Redesigning a minibinder for a ribonucleotide reductase activating protein

Our target is the anaerobic ribonucleoside-triphosphate reductase-activating protein from a bacterium of the Terrabacteria group. The site lies mainly near its C-terminus, along two strands and a neighboring helix.

The target's sequence: MTLLNLAELCPSSRSLGPGNRFILWVQGCCFNCPGCISPDWIPQKQGTLIEANHLAEIILSRPNLDGVTVSGGEPMLQAIALSELFSLLRQQRDLSIISYSGFTLAQLREKNNPHINKVLNYLDVLIDGLYIDSLNDNRGWRGSSNQTIHFLSDRHRSQADQFEQRQREVEIHLRSQTALMVGVPPTRVKQDFEKL

The starting binder, 82 residues long: MRRYKFKEPVSDEEFEELFEELEEEAEGADAEEFLEILRETFEELAAETGDYAEFLRVVRSLIEAMRDGEVIPRVIPPDEED

This is the structural model for those sequences.
Amino acid sequence: MTLLNLAELCPSSRSLGPGNRFILWVQGCCFNCPGCISPDWIPQKQGTLIEANHLAEIILSRPNLDGVTVSGGEPMLQAIALSELFSLLRQQRDLSIISYSGFTLAQLREKNNPHINKVLNYLDVLIDGLYIDSLNDNRGWRGSSNQTIHFLSDRHRSQADQFEQRQREVEIHLRSQTALMVGVPPTRVKQDFEKL
Amino acid sequence: MRRYKFKEPVSDEEFEELFEELEEEAEGADAEEFLEILRETFEELAAETGDYAEFLRVVRSLIEAMRDGEVIPRVIPPDEED
């Protein structure tokens, strides 16, 4: 049974892809991008370890869920756990699956890693490339305009304009002792958040 | 994206002053509605909310960005099942 190393989750959000989505942020990244959107989740350390089948049960328990979005650190570093998760989800529900990655699609395919290949086969959309703060145009679901949106299935192909040009939304999820910002904020907001 | 952990409480007077400044700067029904929901959510989370003053500076940046058409912010209060 494969463990996924999670930094955070958000059971319901409309800020990282179309519809009502369960958001997963994995812990650990091999990149060190200046101005990273999620700098707290770069360290390769233990977050919350969860078995893929248990996480699948949690996700599948959500009513009115359209899909799953995976971001965080670097999702492809955990391709074994993610491929198992996506397999379990697709056995039960026809959920949309979207992932971000700092690796380009070409780089991922050149690795010839069977687990990465399985993840890519489950994805409806891959948004690849490194986040570059000066290229954040406050549009769509790309973090920055240098990133490429790959429609790996037909599910979201007719929504290409939304992925690229939709007015951007961010959500403030308030809890008793914390606030979680979900989405890609404008640079001025990100900079102020970083001063906290 | 990123989690902020609230720190030490500010006085009720200091909190109200900061929030009133934000309300005076808000322009348009969307910004006013965002701030209204935010205030209601803080009040429901109880008076011991920590050092919201630093977080409210981020909220000010969000209001300014909304005014400039850069973002639509939304407040999501806690879900009992979360």
């Amino acid at each position: 049974m494969t463990l996924l190393n999670l930094a955070e989750l958000c059971p319901s959000s409309r800020s990282l892809g179309p519809g009502n989505r369960f958001i997963l942020w994995v812990q650990g990244c091999c990149f060190n991008c200046p101005g990273c959107i999620s700098p707290d989740w770069i360290p390769q350390k233990q977050g919350t370890l969860i078995e893929a089948n248990h996480l699948a049960e949690i996700i599948l328990s959500r009513p009115n869920l359209d899909g799953v979005t995976v971001s965080g650190g670097e999702p492809m570093l955990q391709a074994i756990a993610l491929s198992e998760l996506f397999s379990l989800l697709r056995q039960q529900r026809d959920l949309s699956i979207i992932s971000y990655s700092g690796f380009t699609l070409a780089q991922l395919r050149e690795k010839n890693n069977p687990h990465i290949n399985k993840v890519l086969n489950y994805l409806d959309v891959l948004i690849d490339g490194l986040y570059i703060d000066s290229l954040n145009d406050n549009r769509g679901w790309r973090g920055s305009s240098n990133q490429t949106i790959h429609f790996l299935s037909d599910r979201h192909r007719s929504q290409a304009d939304q992925f690229e040009q939709r007015q951007r939304e961010v959500e403030i999820h308030l809890r008793s002792q914390t606030a979680l910002m979900v989405g890609v904020p404008p640079t001025r907001v990100k900079q102020d958040f970083e001063k906290l | 994206m990123r989690r902020y952990k609230f720190k030490e409480p500010v006085s009720d007077e200091e909190f109200e002053e900061l929030f009133e400044e934000l309300e005076e700067e808000a322009e348009g029904a969307d910004a006013e509605e965002f701030l209204e929901i935010l205030r209601e959510t803080f009040e429901e989370l109880a008076a011991e909310t920590g050092d919201y003053a630093e977080f409210l500076r981020v909220v000010r940046s969000l209001i300014e960005a909304m005014r400039d058409g850069e973002v639509i912010p939304r407040v999501i209060p806690p879900d009992e099942e979360d």

Every structure and outcome here is computed, and none has been checked by experiment.

At the start, the binder's first strand pairs with the target's backbone at Ala179 and Met181, and its second strand runs along target residues Arg168 to Leu174. The binder's second helix meets the target's Leu174, while its third covers the target's Ile172, Val189 and Phe193. Each trial changes the best design so far and is judged against it.

We begin with F42I+R57E+I72E, which is computed to be favorable. In the binder's second helix, Ile42 only grazes the target's Leu174, where phenylalanine had packed, and the binder's Leu45 takes up that contact. Binder position 57 stays at the fringe of the target's Asp192. Glu72 keeps the second strand's backbone hydrogen bonds to the target's Arg168 and Val170. We cannot credit any one mutation, and all three carry forward.

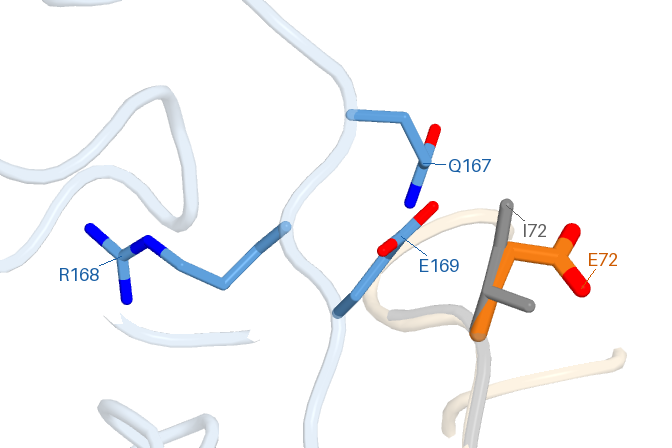
I72E, with the old side chain in gray, the new one in orange, and target residues Gln167, Arg168 and Glu169 in blue. Each close-up shows one of several predicted models, with close polar atoms joined by dashes; the text counts only contacts that most of the models share.

With E64D+E81I, the modelled interaction gets weaker. Binder position 64 hardly reaches the target's Arg188 in either form. In the binder's tail, Glu81 has a salt bridge to the target's Arg62, which isoleucine exchanges for packing on that arginine and nearby Pro11. The lost charge pair may be the cost, and we drop both mutations.

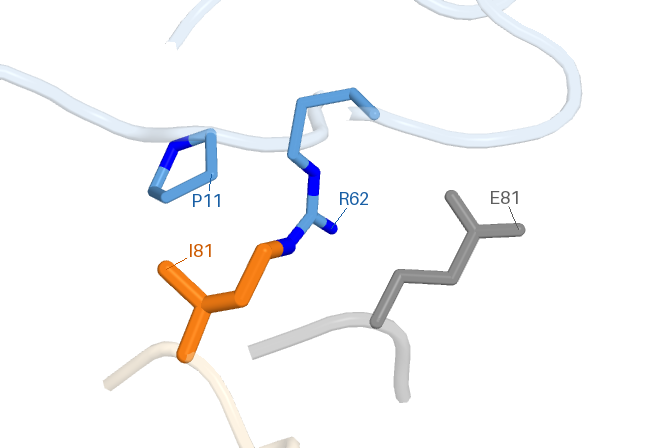
E81I near target residues Pro11 and Arg62, with the old binder laid onto the new pose.

Next, R2W+G69H is predicted to be harmful. The binder's Arg2, only loosely engaged in this model, becomes a tryptophan lying against several target residues, including Ile37, Met181 and Phe193. Meanwhile, binder loop position 69 loses its backbone hydrogen bond to the target's Gln167. Perhaps that loop needs glycine's flexibility. Despite the added packing, neither mutation stays.

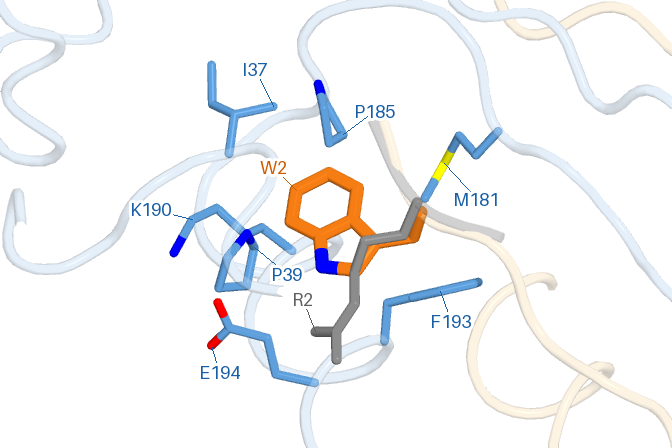
R2W among target residues including Ile37, Met181, Pro185 and Phe193.

I42Y+R74A+P78E is computed to be strongly unfavorable. No reliable arrangement of the complex emerges, so we have only the old contacts to read. The binder's Arg74 pairs through its backbone with the target's Val170 and Ile172, its Pro78 rests on the target's Arg175, and its Ile42 is peripheral. Alanine may support the strand less well, but that is a guess. The set is discarded.

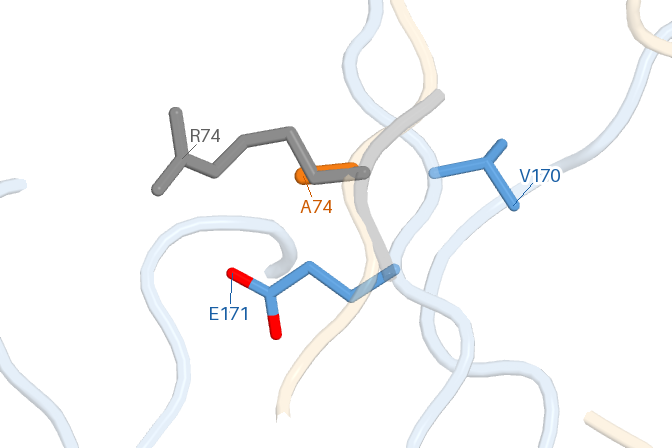
R74A with target residues Val170 and Glu171.

Under K5R+V59A, the modelled interaction gets stronger. Arg5, in the binder's first strand, lies on the target's Thr178 just as lysine did, and position 59 in the third helix has no lasting target contact before or after. The binder's Arg3 adds packing on the target's Glu8, but the contacts offer little explanation. Both mutations join the best design so far.

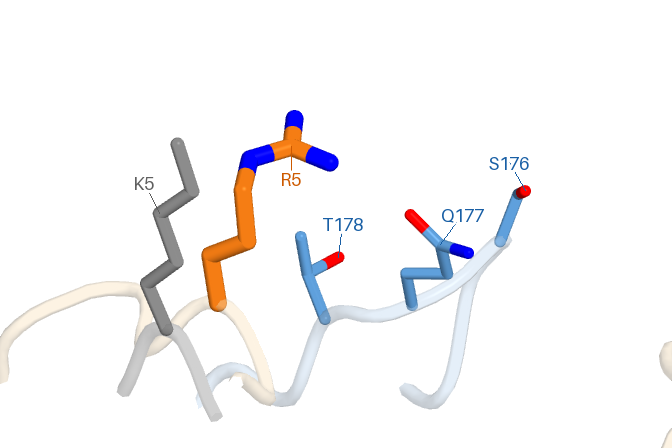
K5R beside target residues Ser176, Gln177 and Thr178.

The pair E64A+P73L is predicted to be very harmful. Binder position 64 remains marginal, and Leu73 actually packs more fully on the target's Val170 than proline did. Farther away, the binder's Met1 loses the target's Pro185, Lys190 and Phe193. Proline's rigidity or the glutamate's charge might help hold the binder in shape, and we retain both.

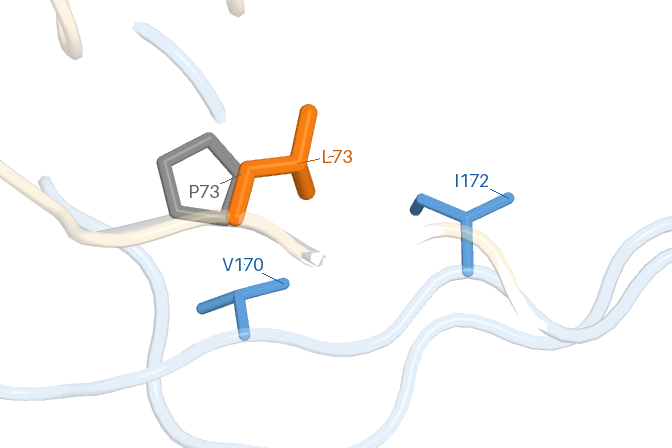
P73L with target residues Val170 and Ile172.

R3M+I76F makes the modelled interaction much weaker. Methionine at binder position 3 preserves the packing on the target's Glu8, Thr178 and Leu180, but cannot form arginine's salt bridge to that glutamate. The binder's Phe76 keeps isoleucine's strand pairing and packing, although the tail beyond it lets go of the target's Arg175. Either lost charge or added bulk could be responsible, and the pair is set aside.

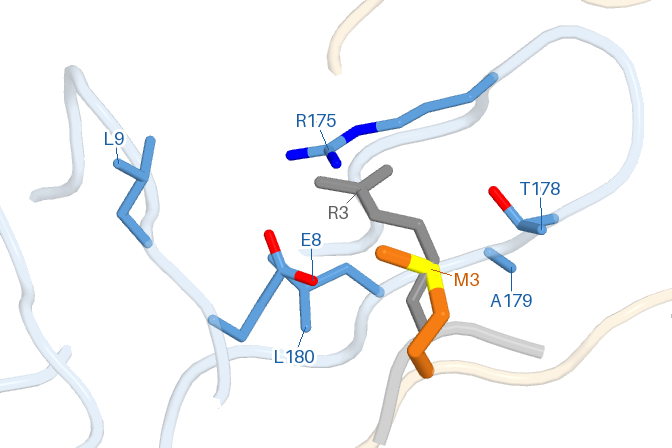
R3M among target residues including Glu8, Arg175, Thr178 and Leu180.

For R2A+E72P, the computed result is strongly unfavorable. In the best design so far, the binder's Arg2 forms a salt bridge with the target's Asp40, and alanine removes it. Proline at binder position 72 loses the backbone hydrogen bonds to the target's Arg168 and Val170. Since proline has no amide hydrogen to donate, disrupted strand pairing is a plausible contributor. We keep neither change.

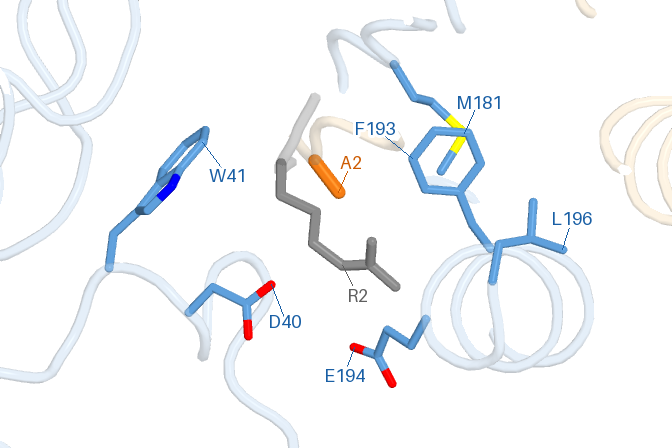
R2A near target residues including Asp40, Trp41, Met181 and Phe193.

R3K+Y4S is predicted to be harmless, with no real gain. The binder's Lys3 stays positive but only brushes the target's Glu8, which suggests that this salt bridge is dispensable. The binder's Ser4, though much smaller than tyrosine, keeps the backbone pairing with the target's Ala179 and still touches its Phe193 and Leu196. The best design so far stays unchanged.

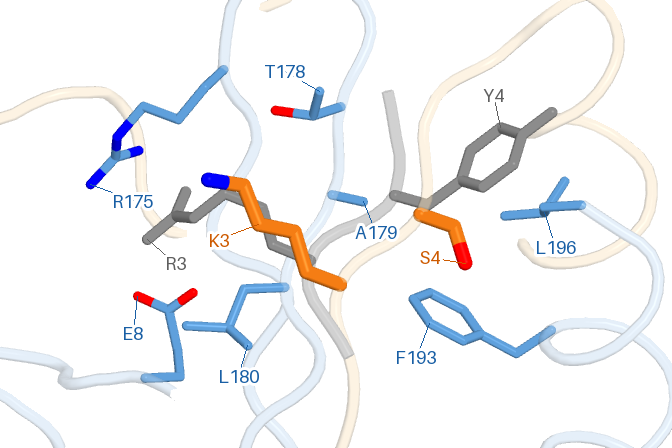
R3K+Y4S with target residues including Glu8, Ala179, Phe193 and Leu196.

With M1I+R5N+Y52H, the modelled interaction weakens. Ile1 keeps the binder's backbone pairing but trades methionine's packing on the target's Met181, Pro185, Lys190 and Phe193 for its Ile37. The shorter Asn5 of the binder scarcely reaches the target's Thr178, and its His52 loses tyrosine's hydrogen bond to the backbone of the target's Gln177. Reduced reach may be the common problem, and none of these is kept.

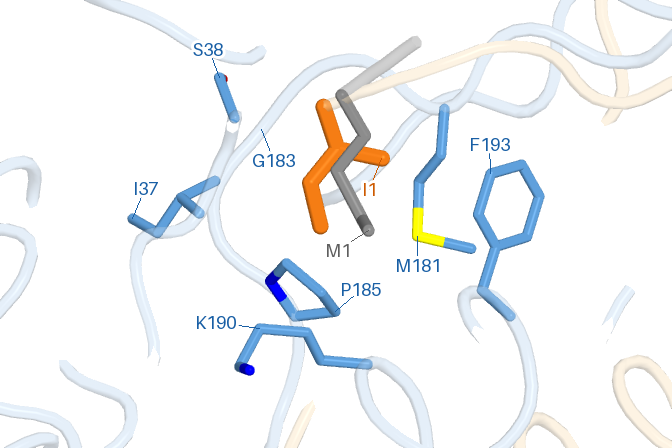
M1I among target residues including Ile37, Met181, Pro185 and Lys190.

Now F55I+E72Y, which is computed to be favorable. Ile55, in the binder's third helix, touches the target's Ile172 and Ala179 less than phenylalanine did. The binder's Tyr72 keeps the same backbone pairing and the packing on the target's Gln167. Tyrosine generally suits strands, and the binder's Arg2 gains contact with the target's Phe193, but the cause remains unclear. Both mutations carry forward.

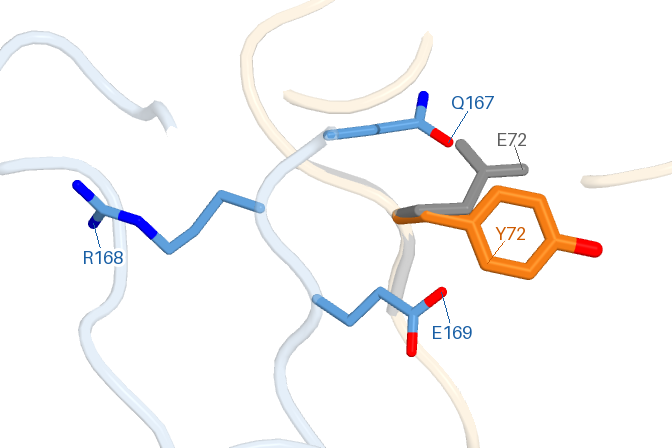
E72Y beside target residues Gln167, Arg168 and Glu169.

Y4I+L62G is predicted to be very harmful. The binder's Ile4 maintains tyrosine's contacts and adds packing on the target's Ala179. Glycine at binder position 62, however, abandons leucine's contacts with the target's Ile172 and Val189. It probably leaves a hydrophobic gap and may loosen the helix, making it the likelier cause. Both mutations are dropped.

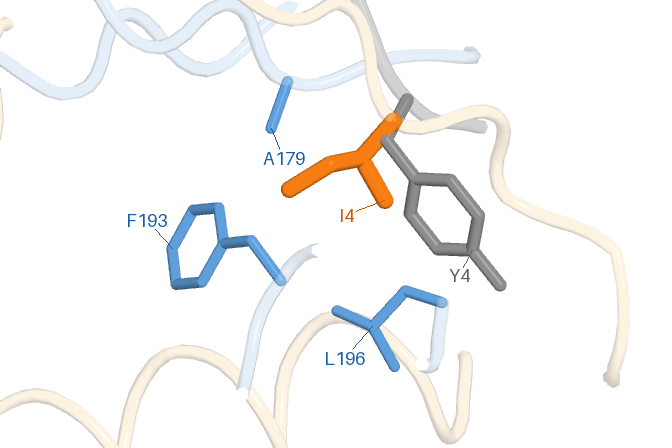
Y4I with target residues Ala179, Phe193 and Leu196.

A65L+E70Y gives a weaker modelled interaction. The binder's Leu65 now reaches the target's Pro186. In the following loop, though, Tyr70 gives up glutamate's salt bridge to the target's Arg188 and only skims its Asn138 and Pro186. The new hydrophobic contact apparently fails to compensate, so we leave this pair behind.

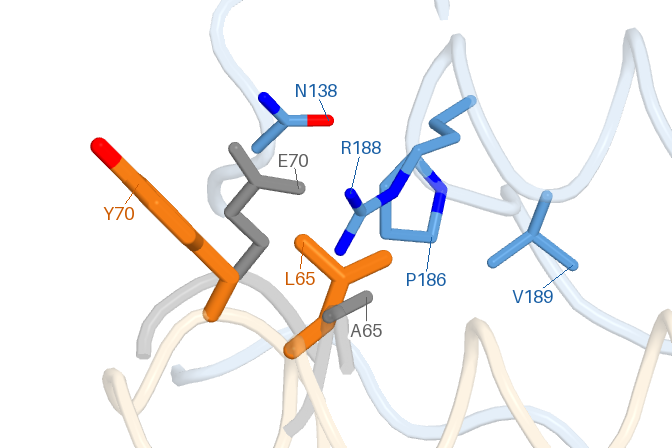
A65L+E70Y near target residues Asn138, Pro186, Arg188 and Val189.

The combination F6I+P77E is computed to be unfavorable. The binder's Phe6 spreads across the target's Leu174, Gln177, Thr178 and Ala179, with a backbone hydrogen bond to the glutamine. Isoleucine retains only a faint touch there. Binder position 77 has little contact to lose, so the missing ring seems the better explanation. Neither mutation is adopted.

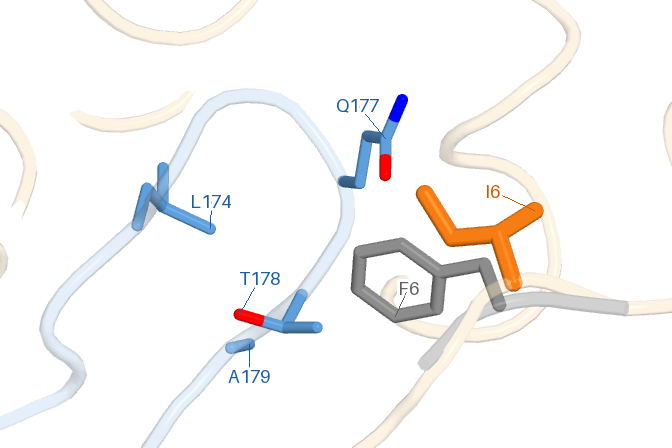
F6I with target residues Leu174, Gln177, Thr178 and Ala179.

I55A+S61T+Y72D is predicted to be very harmful. The binder can no longer be placed with confidence, leaving its new contacts unknown. Beforehand, its Ser61 hydrogen-bonds to the target's Asp192, its Tyr72 pairs with the target's backbone, and its Ile55 makes only light contact. Aspartate is a poor strand former and threonine can crowd a helix, but we cannot separate the effects. The set is rejected.

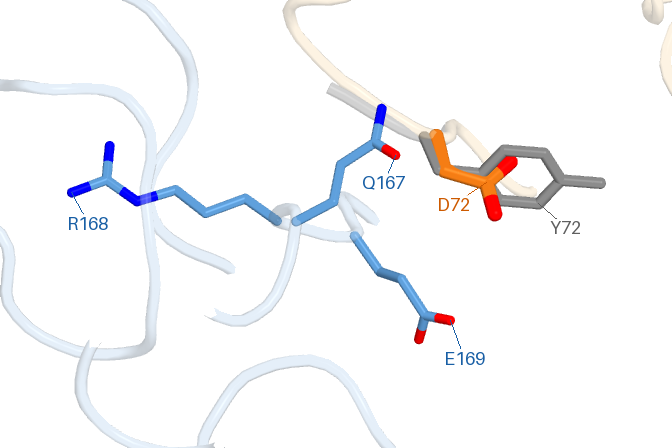
Y72D with target residues Gln167, Arg168 and Glu169.

The overall best is therefore the design reached with F55I+E72Y. Relative to the start it carries K5R+F42I+F55I+R57E+V59A+I72Y. Its interface is confidently predicted, and its modelled interaction is much stronger.

Its sequence: MRRYRFKEPVSDEEFEELFEELEEEAEGADAEEFLEILRETIEELAAETGDYAEILEVARSLIEAMRDGEVYPRVIPPDEED

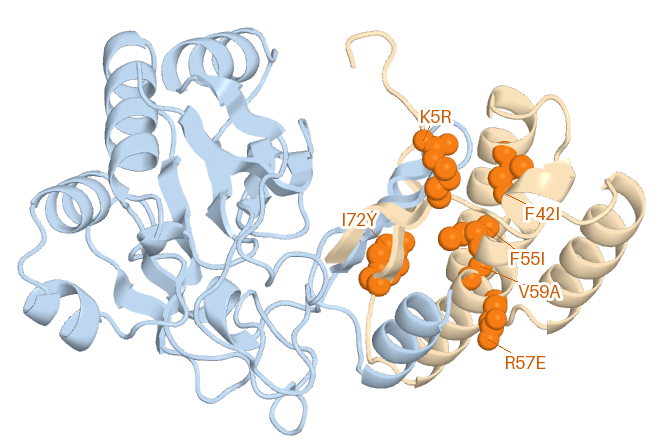
The final complex, with the target in pale blue, the binder in pale orange, and side chains that differ from the start as orange spheres.

So what does this target want? The predictions favor two binder strands paired with its backbone, through positions 1, 4 and neighboring 6 on one side and 72, 74 and 76 on the other. Position 4 appears tolerant, and position 72 accommodates isoleucine, glutamate or tyrosine, with tyrosine in the best design.

Around those strands, the favored binder has a long, flexible Met1, an aromatic Phe6, a hydrogen-bonding Tyr52 and a hydrophobic Leu62 over the target's Ile172 and Val189. It also matches charges, placing Arg2 by the target's Asp40, Glu70 by the target's Arg188, and an acidic tail by the target's Arg62.

Because the mutations come in groups, the warnings are inferences. The predictions argue against proline or aspartate at binder position 72, glycine at 62, replacing Pro73, and trading those charged partners for hydrophobic bulk.